# Side-chain replacements in a minibinder against a Spirochaetota peptidase-domain protein

The target is a protein from Spirochaetota that contains a peptidase S24/S26A/S26B/S26C domain. The binding site lies near the C-terminus of the sequence shown, along a helical stretch of nonpolar and basic residues and the loop that follows it.

Target sequence: MKSYKVEGNCMSPLIRNGDIVIGAETPVKALRRGNIVICRQADKFIIHRLIRINSDAVFTLGDAFGQTPEKIRITDILGKVITVLRHNNHYKLTRFNELMSWSMVRTKNVIKKLLRYNRNEETKITL

The binder is a 63-residue protein with three helices.

Starting design: DDELARLFGDFLREEIGGFGPRSARFFLRQVRRFISSLELDSPRERRLARRYKERIEELLAAV

Folding the sequences together gives this model.
Amino acid sequence: MKSYKVEGNCMSPLIRNGDIVIGAETPVKALRRGNIVICRQADKFIIHRLIRINSDAVFTLGDAFGQTPEKIRITDILGKVITVLRHNNHYKLTRFNELMSWSMVRTKNVIKKLLRYNRNEETKITL
Amino acid sequence: DDELARLFGDFLREEIGGFGPRSARFFLRQVRRFISSLELDSPRERRLARRYKERIEELLAAV
Repeated sequence: MKSYKVEGNCMSPLIRNGDIVIGAETPVKALRRGNIVICRQADKFIIHRLIRINSDAVFTLGDAFGQTPEKIRITDILGKVITVLRHNNHYKLTRFNELMSWSMVRTKNVIKKLLRYNRNEETKITL
Repeated sequence: DDELARLFGDFLREEIGGFGPRSARFFLRQVRRFISSLELDSPRERRLARRYKERIEELLAAV
């Protein structure tokens, strides 16, 4: 297992700037949508939510509003987050809180889309 | 307004379908809290937010 210091708020509110995350090395075959994955990108690490898996790639998206999906090569996936450390407290990422937090992200996005739909009736809404 | 509230309610019903009753209630309360925390500038947005919260209350009563 390895620890990583989080810089930035792309996974806010679940994982915030200054948090320490514990990652477990995890083969891609054991990954499931909703897991928080740790990826190598150039000379840094990216921590995002796994939203789709294809045979040769993984697609990730930060939880924060306005994030754009990224395609990550399977060879760049280091593992998944299993624990978040914040202010001398820790909590484990169980399958339940992975799925619950992902549903909350989707719901917040739907709320924002539906409010914008009322402002622009020509904009189609995709859920 | 009614169509959007219906779409929102249908979406929420599907999201909580995989949760047990206790988890579904917790989730719905958190969504209600989120909507209440929004700073909405227009009367239309505030009216829609009320309609969305009404759908949440209906689901809470049904869980």

All structures and binding outcomes here are computed predictions, not experimental measurements. Each mutant is made from, and compared with, the best design so far.

## L4->E, F34->Q and E45->M

Binder L4 rests against target Y117, F34 lies against target K108 and I111, and E45 grazes target L115. With L4->E, F34->Q and E45->M together, predicted binding is much weaker, and no reliable bound structure emerges. Making two nonpolar contact residues polar is a plausible cause, but the three effects cannot be separated.

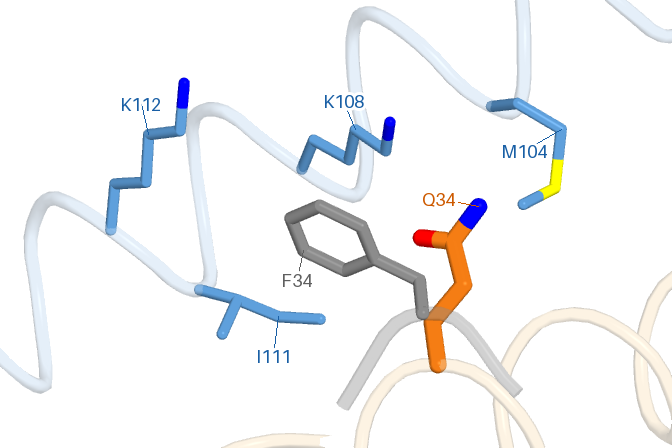
F34->Q beside target M104, K108, I111 and K112, with the old side chain gray, the new one orange and target residues blue. In every panel, a dashed line is a polar contact in that particular model; the discussion ignores those that don't recur across predictions.

## F8->E

F8->E replaces a ring in the first helix that sits against target I111 and L114. The mutant scores far below the starting design and cannot be placed on the target with confidence. Glutamate probably fails because these nonpolar neighbours offer nothing to compensate for burying its charge.

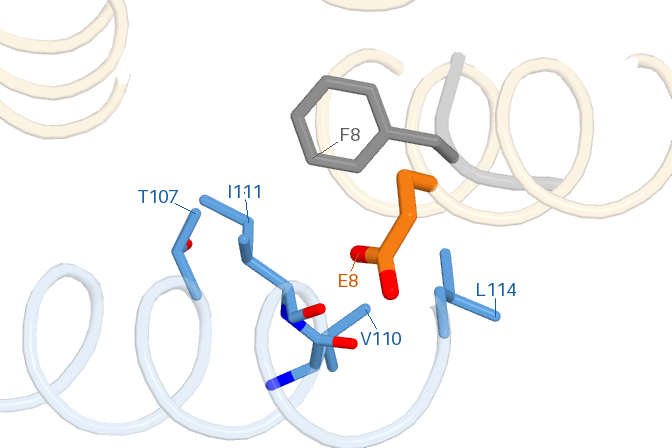
F8->E laid onto the earlier design's pose, near target T107, V110, I111 and L114.

## Q30->M

Q30->M alters a second-helix residue that leans on target M104. Predicted affinity is essentially unchanged, and the replacement is not kept. Methionine makes the same contact, so a more nonpolar side chain appears to add little here.

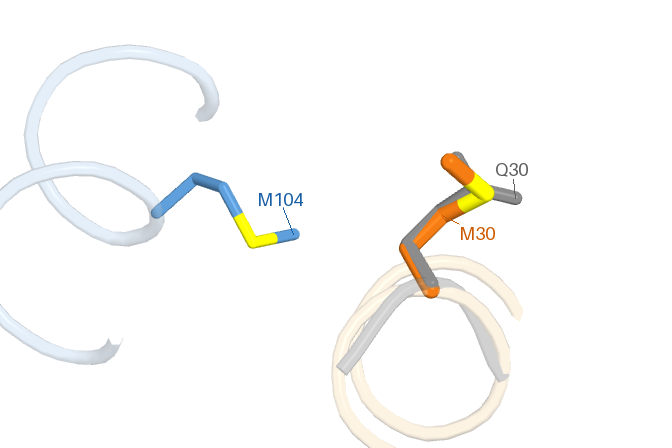
Q30->M next to target M104.

## F34->Y

F34->Y adds a hydroxyl to the ring that meets target K108 and I111. The modelled interaction gets stronger, and this mutant becomes the best design so far. Tyrosine retains both partners. Its ring can cover isoleucine and the hydrocarbon part of lysine while the hydroxyl stays hydrated, although no new contact explains the gain.

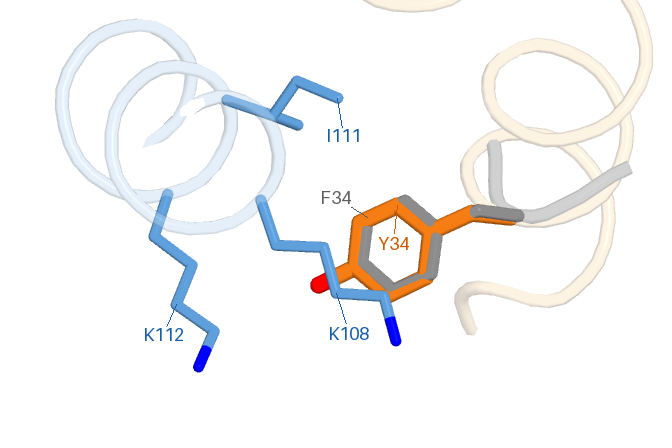
F34->Y with target K108, I111 and K112.

## L4->F, Y34->F and L38->V

This mutant combines L4->F, Y34->F and L38->V. Beforehand, binder L4 contacts target Y117 and I125, Y34 covers target K108 and I111, and loop residue L38 brushes target I111 and L115. Predicted affinity falls sharply, and the set is discarded.

F4 keeps its partners and F34 also reaches target K112, but the shorter V38 no longer reaches I111, and binder L48 loses target L115. Looser packing around L115 may contribute, though no single replacement can be blamed.

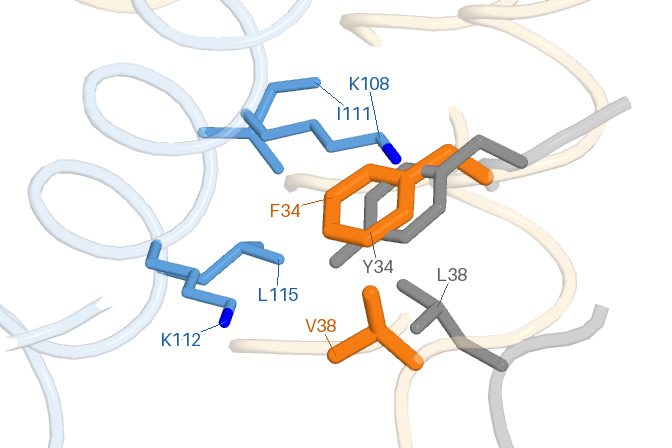
Y34->F and L38->V near target K108, I111, K112 and L115.

## E45->Q

E45->Q removes the charge from a third-helix residue that only skims target L115. The mutant scores level with the best design so far and is set aside. Glutamine hydrogen-bonds to the backbone of target L115 and R116, while binder L4 loses target Y117. The gain and loss may cancel.

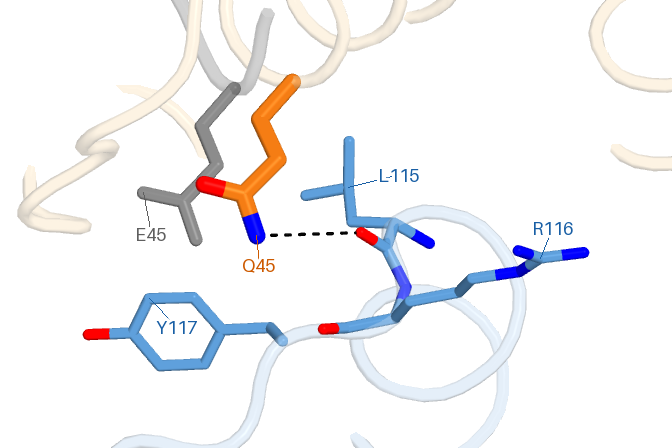
E45->Q alongside target L115, R116 and Y117.

## E15->H, R44->H, E45->V and A49->G

Binder E15 forms a hydrogen bond to target S103 and a salt bridge to target R106. R44 and E45 lightly touch target N118 and L115, respectively, and A49 has no lasting target contact. After E15->H, R44->H, E45->V and A49->G, the modelled interaction gets much weaker, so none is retained.

H15 rests against S103 without either polar bond, H44 leaves the target, V45 still skims L115, and G49 contacts nothing on the target. The missing salt bridge is a likely cost, but glycine and valine may also destabilize the third helix.

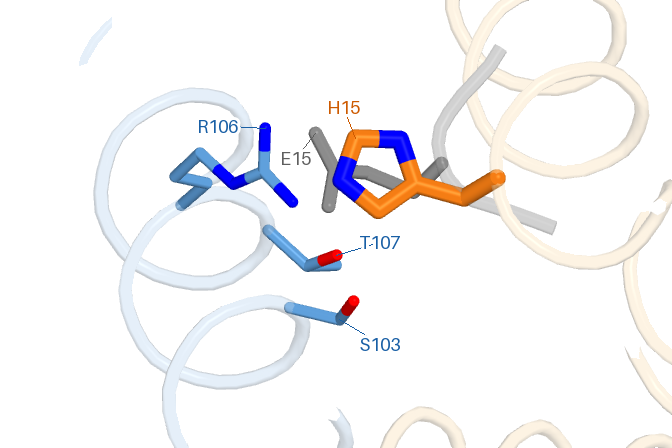
E15->H facing target S103, R106 and T107.

## Y34->E

Y34->E puts an acid in place of the ring lying against target K108 and I111. The mutant scores far below the best design so far, and tyrosine stays. Glutamate forms a salt bridge with K108 but abandons I111. An exposed charge pair, competing with water, apparently cannot repay the loss of that nonpolar contact.

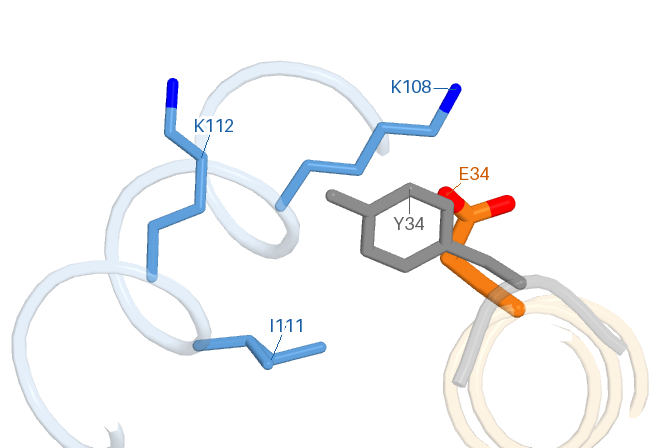
Y34->E beside target K108, I111 and K112.

## F11->H, G17->A, G18->Q and F26->M

The replacements here are F11->H, G17->A, G18->Q and F26->M. Binder F11 lies across target R106, T107 and V110, while the other three make no consistent target contact. Predicted affinity rises, and all four are carried forward with Y34.

H11 preserves the ring's contacts and adds a hydrogen bond to T107. Q18 hydrogen-bonds to target S103, M26 grazes target F96, and A17 stays off the target. Binder F19 also gains target L99 and S103, and F27 gains T107. The polar additions suit the target's hydroxyl groups, and replacing two glycines may steady the first helix, but the credit belongs to the set.

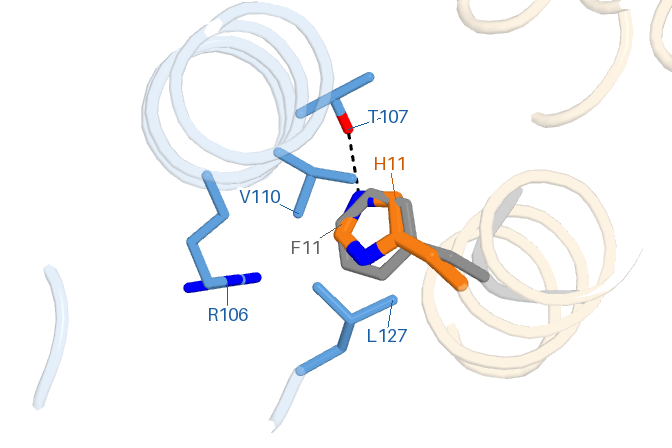
F11->H among target R106, T107, V110 and L127.

## L12->P

L12->P falls within the first helix, at a residue that makes only a glancing contact with target T107. Predicted binding is far weaker, with no dependable pose, and leucine is retained. Proline lacks the backbone NH needed for helical hydrogen bonding, so it probably distorts the helix that presents binder F8, H11 and E15.

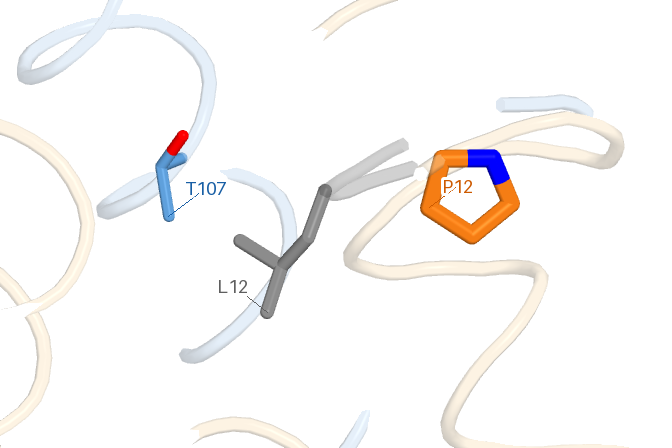
L12->P laid onto the earlier design's pose, near target T107.

## D1->S, S23->G and E45->Q

Binder D1 has no persistent target contact, S23 sits against target F96, and E45 brushes target L115. With D1->S, S23->G and E45->Q, the mutant scores above the best design so far and takes its place.

S1 remains free of the target, G23 only skims target F96 and M100, and Q45 lightly touches L115 without the backbone bonds seen earlier. These contacts do not explain the improvement. E45->Q alone made no difference in an earlier background, and the other two are not tested separately.

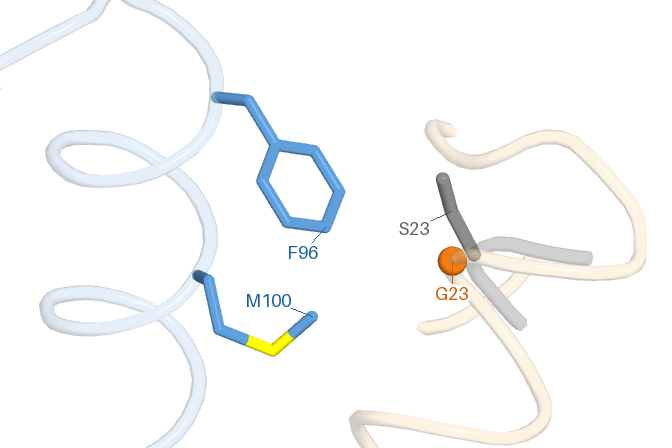
S23->G near target F96 and M100.

## Y34->F

Y34->F, now on its own, removes the hydroxyl from the ring against target K108 and I111. Predicted affinity holds steady, and Y34 is kept. Phenylalanine makes the same contacts, suggesting that the ring matters most and that tyrosine's earlier advantage depends on the background. It also points to L4->F or L38->V as the likelier source of the earlier triple mutant's large loss.

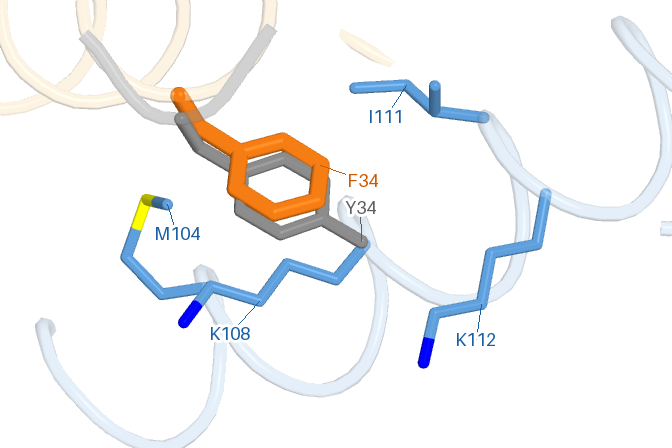
Y34->F with target M104, K108, I111 and K112.

## Y52->R

Y52->R replaces a third-helix ring that contacts target L114 and L115 and hydrogen-bonds to the L114 backbone. The modelled interaction is about as strong as before, and the replacement is not adopted. Arginine merely grazes L114, and binder R44 loses its hydrogen bond to the target Y117 backbone. Binder L4 picks up L114, which may compensate.

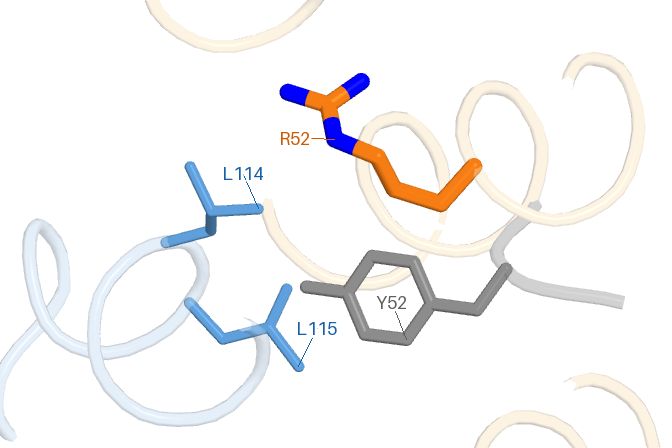
Y52->R beside target L114 and L115.

## L12->A, R44->Q and L60->I

This mutant carries L12->A, R44->Q and L60->I. Binder L12 skims target T107, R44 bonds to the target Y117 backbone, and L60 lies away from the interface. It scores about the same as the best design so far, which stands.

None of the new residues holds a target contact, and binder F8 loses target L114. In exchange, binder Y34 touches and hydrogen-bonds to target E121, and L38 meets Y117. Tolerance of helix-friendly alanine at position 12 supports the inference that proline acts through the backbone.

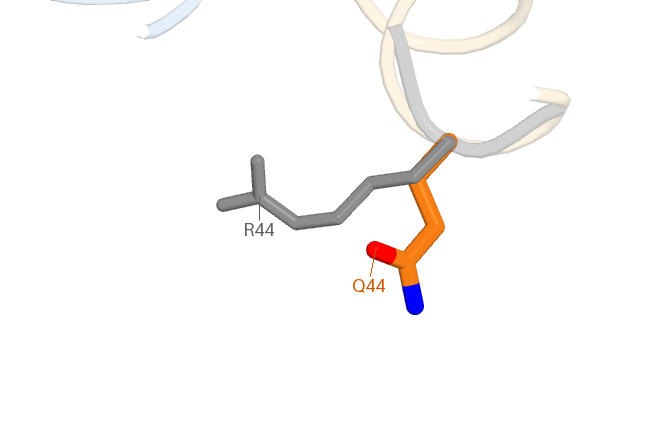
R44->Q with the old binder laid onto the new pose and no target residue close enough to be drawn.

## E3->I

E3->I changes a residue near the binder's N-terminus that lies against target E122. Predicted binding is neither stronger nor weaker, and E3 remains. Isoleucine makes no lasting target contact, and binder R44 again loses its backbone bond to target Y117. Both contacts seem dispensable.

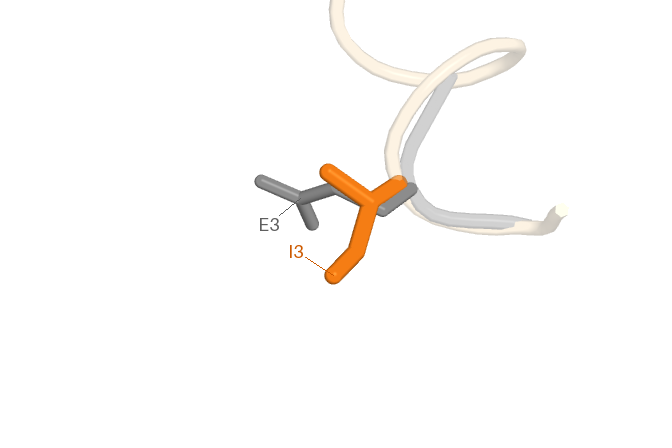
E3->I with the old binder laid onto the new pose and no target residue near enough to be shown.

## L4->F, F8->L, H11->Q and L12->S

L4->F, F8->L, H11->Q and L12->S all lie in the first helix. Binder L4 contacts target Y117 and I125, F8 covers target I111 and L114, H11 spans target R106, T107 and V110 with a hydrogen bond to T107, and L12 grazes T107. Predicted affinity falls, and the mutant is dropped.

F4 takes over I111 and L114, L8 only brushes T107, Q11 hydrogen-bonds to target S103, and S12 is off the target. Binder L7 gains T107 and V110, and Y34 bonds to target E121. However, binder E15 loses its S103 contact and R106 salt bridge, and Q18 loses its bond to S103. The helix appears to slide by about a turn, preserving nonpolar cover at the expense of polar pairings.

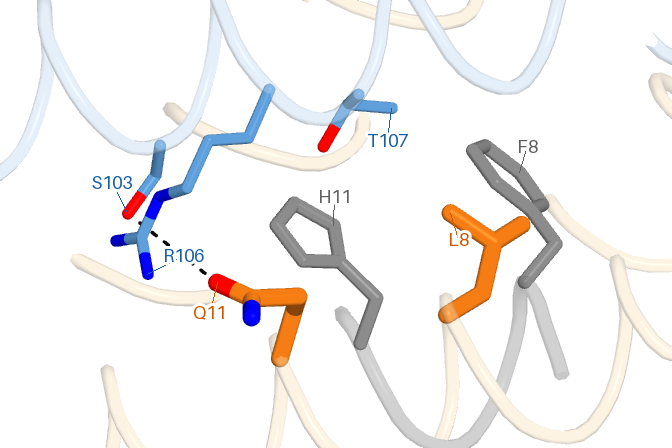
H11->Q and F8->L near target S103, R106 and T107, with the old binder laid onto the new pose.

## Q30->I

Q30->I places a branched, nonpolar side chain where glutamine meets target M104. Predicted affinity shows no real change, so glutamine stays. Isoleucine keeps the M104 contact, and binder M26 gains target M100. As with methionine, extra nonpolar character here seems to bring no benefit.

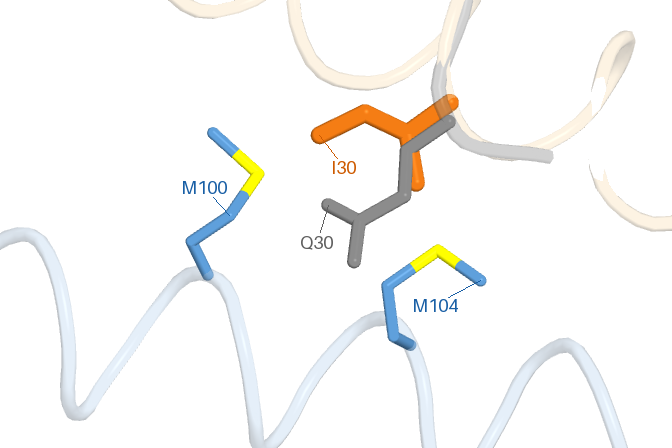
Q30->I near target M100 and M104.

## The resulting design

The best design overall carries D1->S, F11->H, G17->A, G18->Q, S23->G, F26->M, F34->Y and E45->Q. It scores far above the starting design, and its interface is predicted with confidence.

Final design: SDELARLFGDHLREEIAQFGPRGARMFLRQVRRYISSLELDSPRQRRLARRYKERIEELLAAV

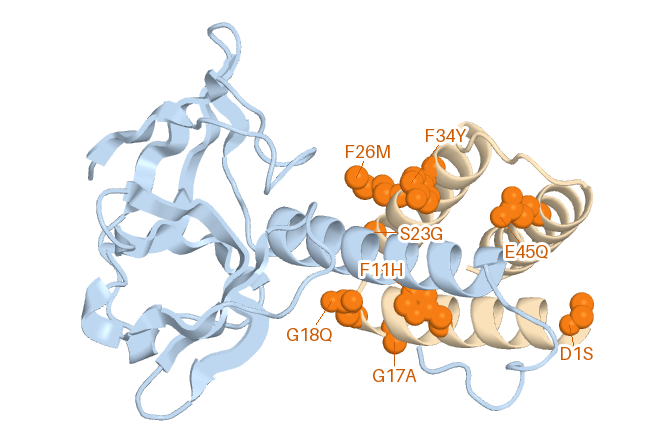
The final complex, with the target pale blue, the binder pale orange and side chains that differ from the start as orange spheres.

## What the target wants from a binder

The predictions favor nonpolar cover along the target's helical stretch, especially at I111. The clearest evidence is for aromatic rings at binder position 8, against target I111 and L114, and position 34, against target K108 and I111. Binder F19, F27, V31, I35 and L48 extend this cover from target F96 to L115, although they are never varied. Leucine at position 4, against target Y117 and I125, is the safer choice, since every combination replacing it scores lower.

Beside this surface, the predictions favor polar partners: binder E15 for target S103 and R106, H11 for T107, and Q18 for S103. Their support comes only from combined replacements. Positions 3, 30, 45 and 52 tolerate the single replacements tried, and position 44 can give up its backbone bond.

The models argue against an acid at position 8 or 34, even one that gains a salt bridge, against proline within the first helix, and against combinations that pull binder E15 away from target R106.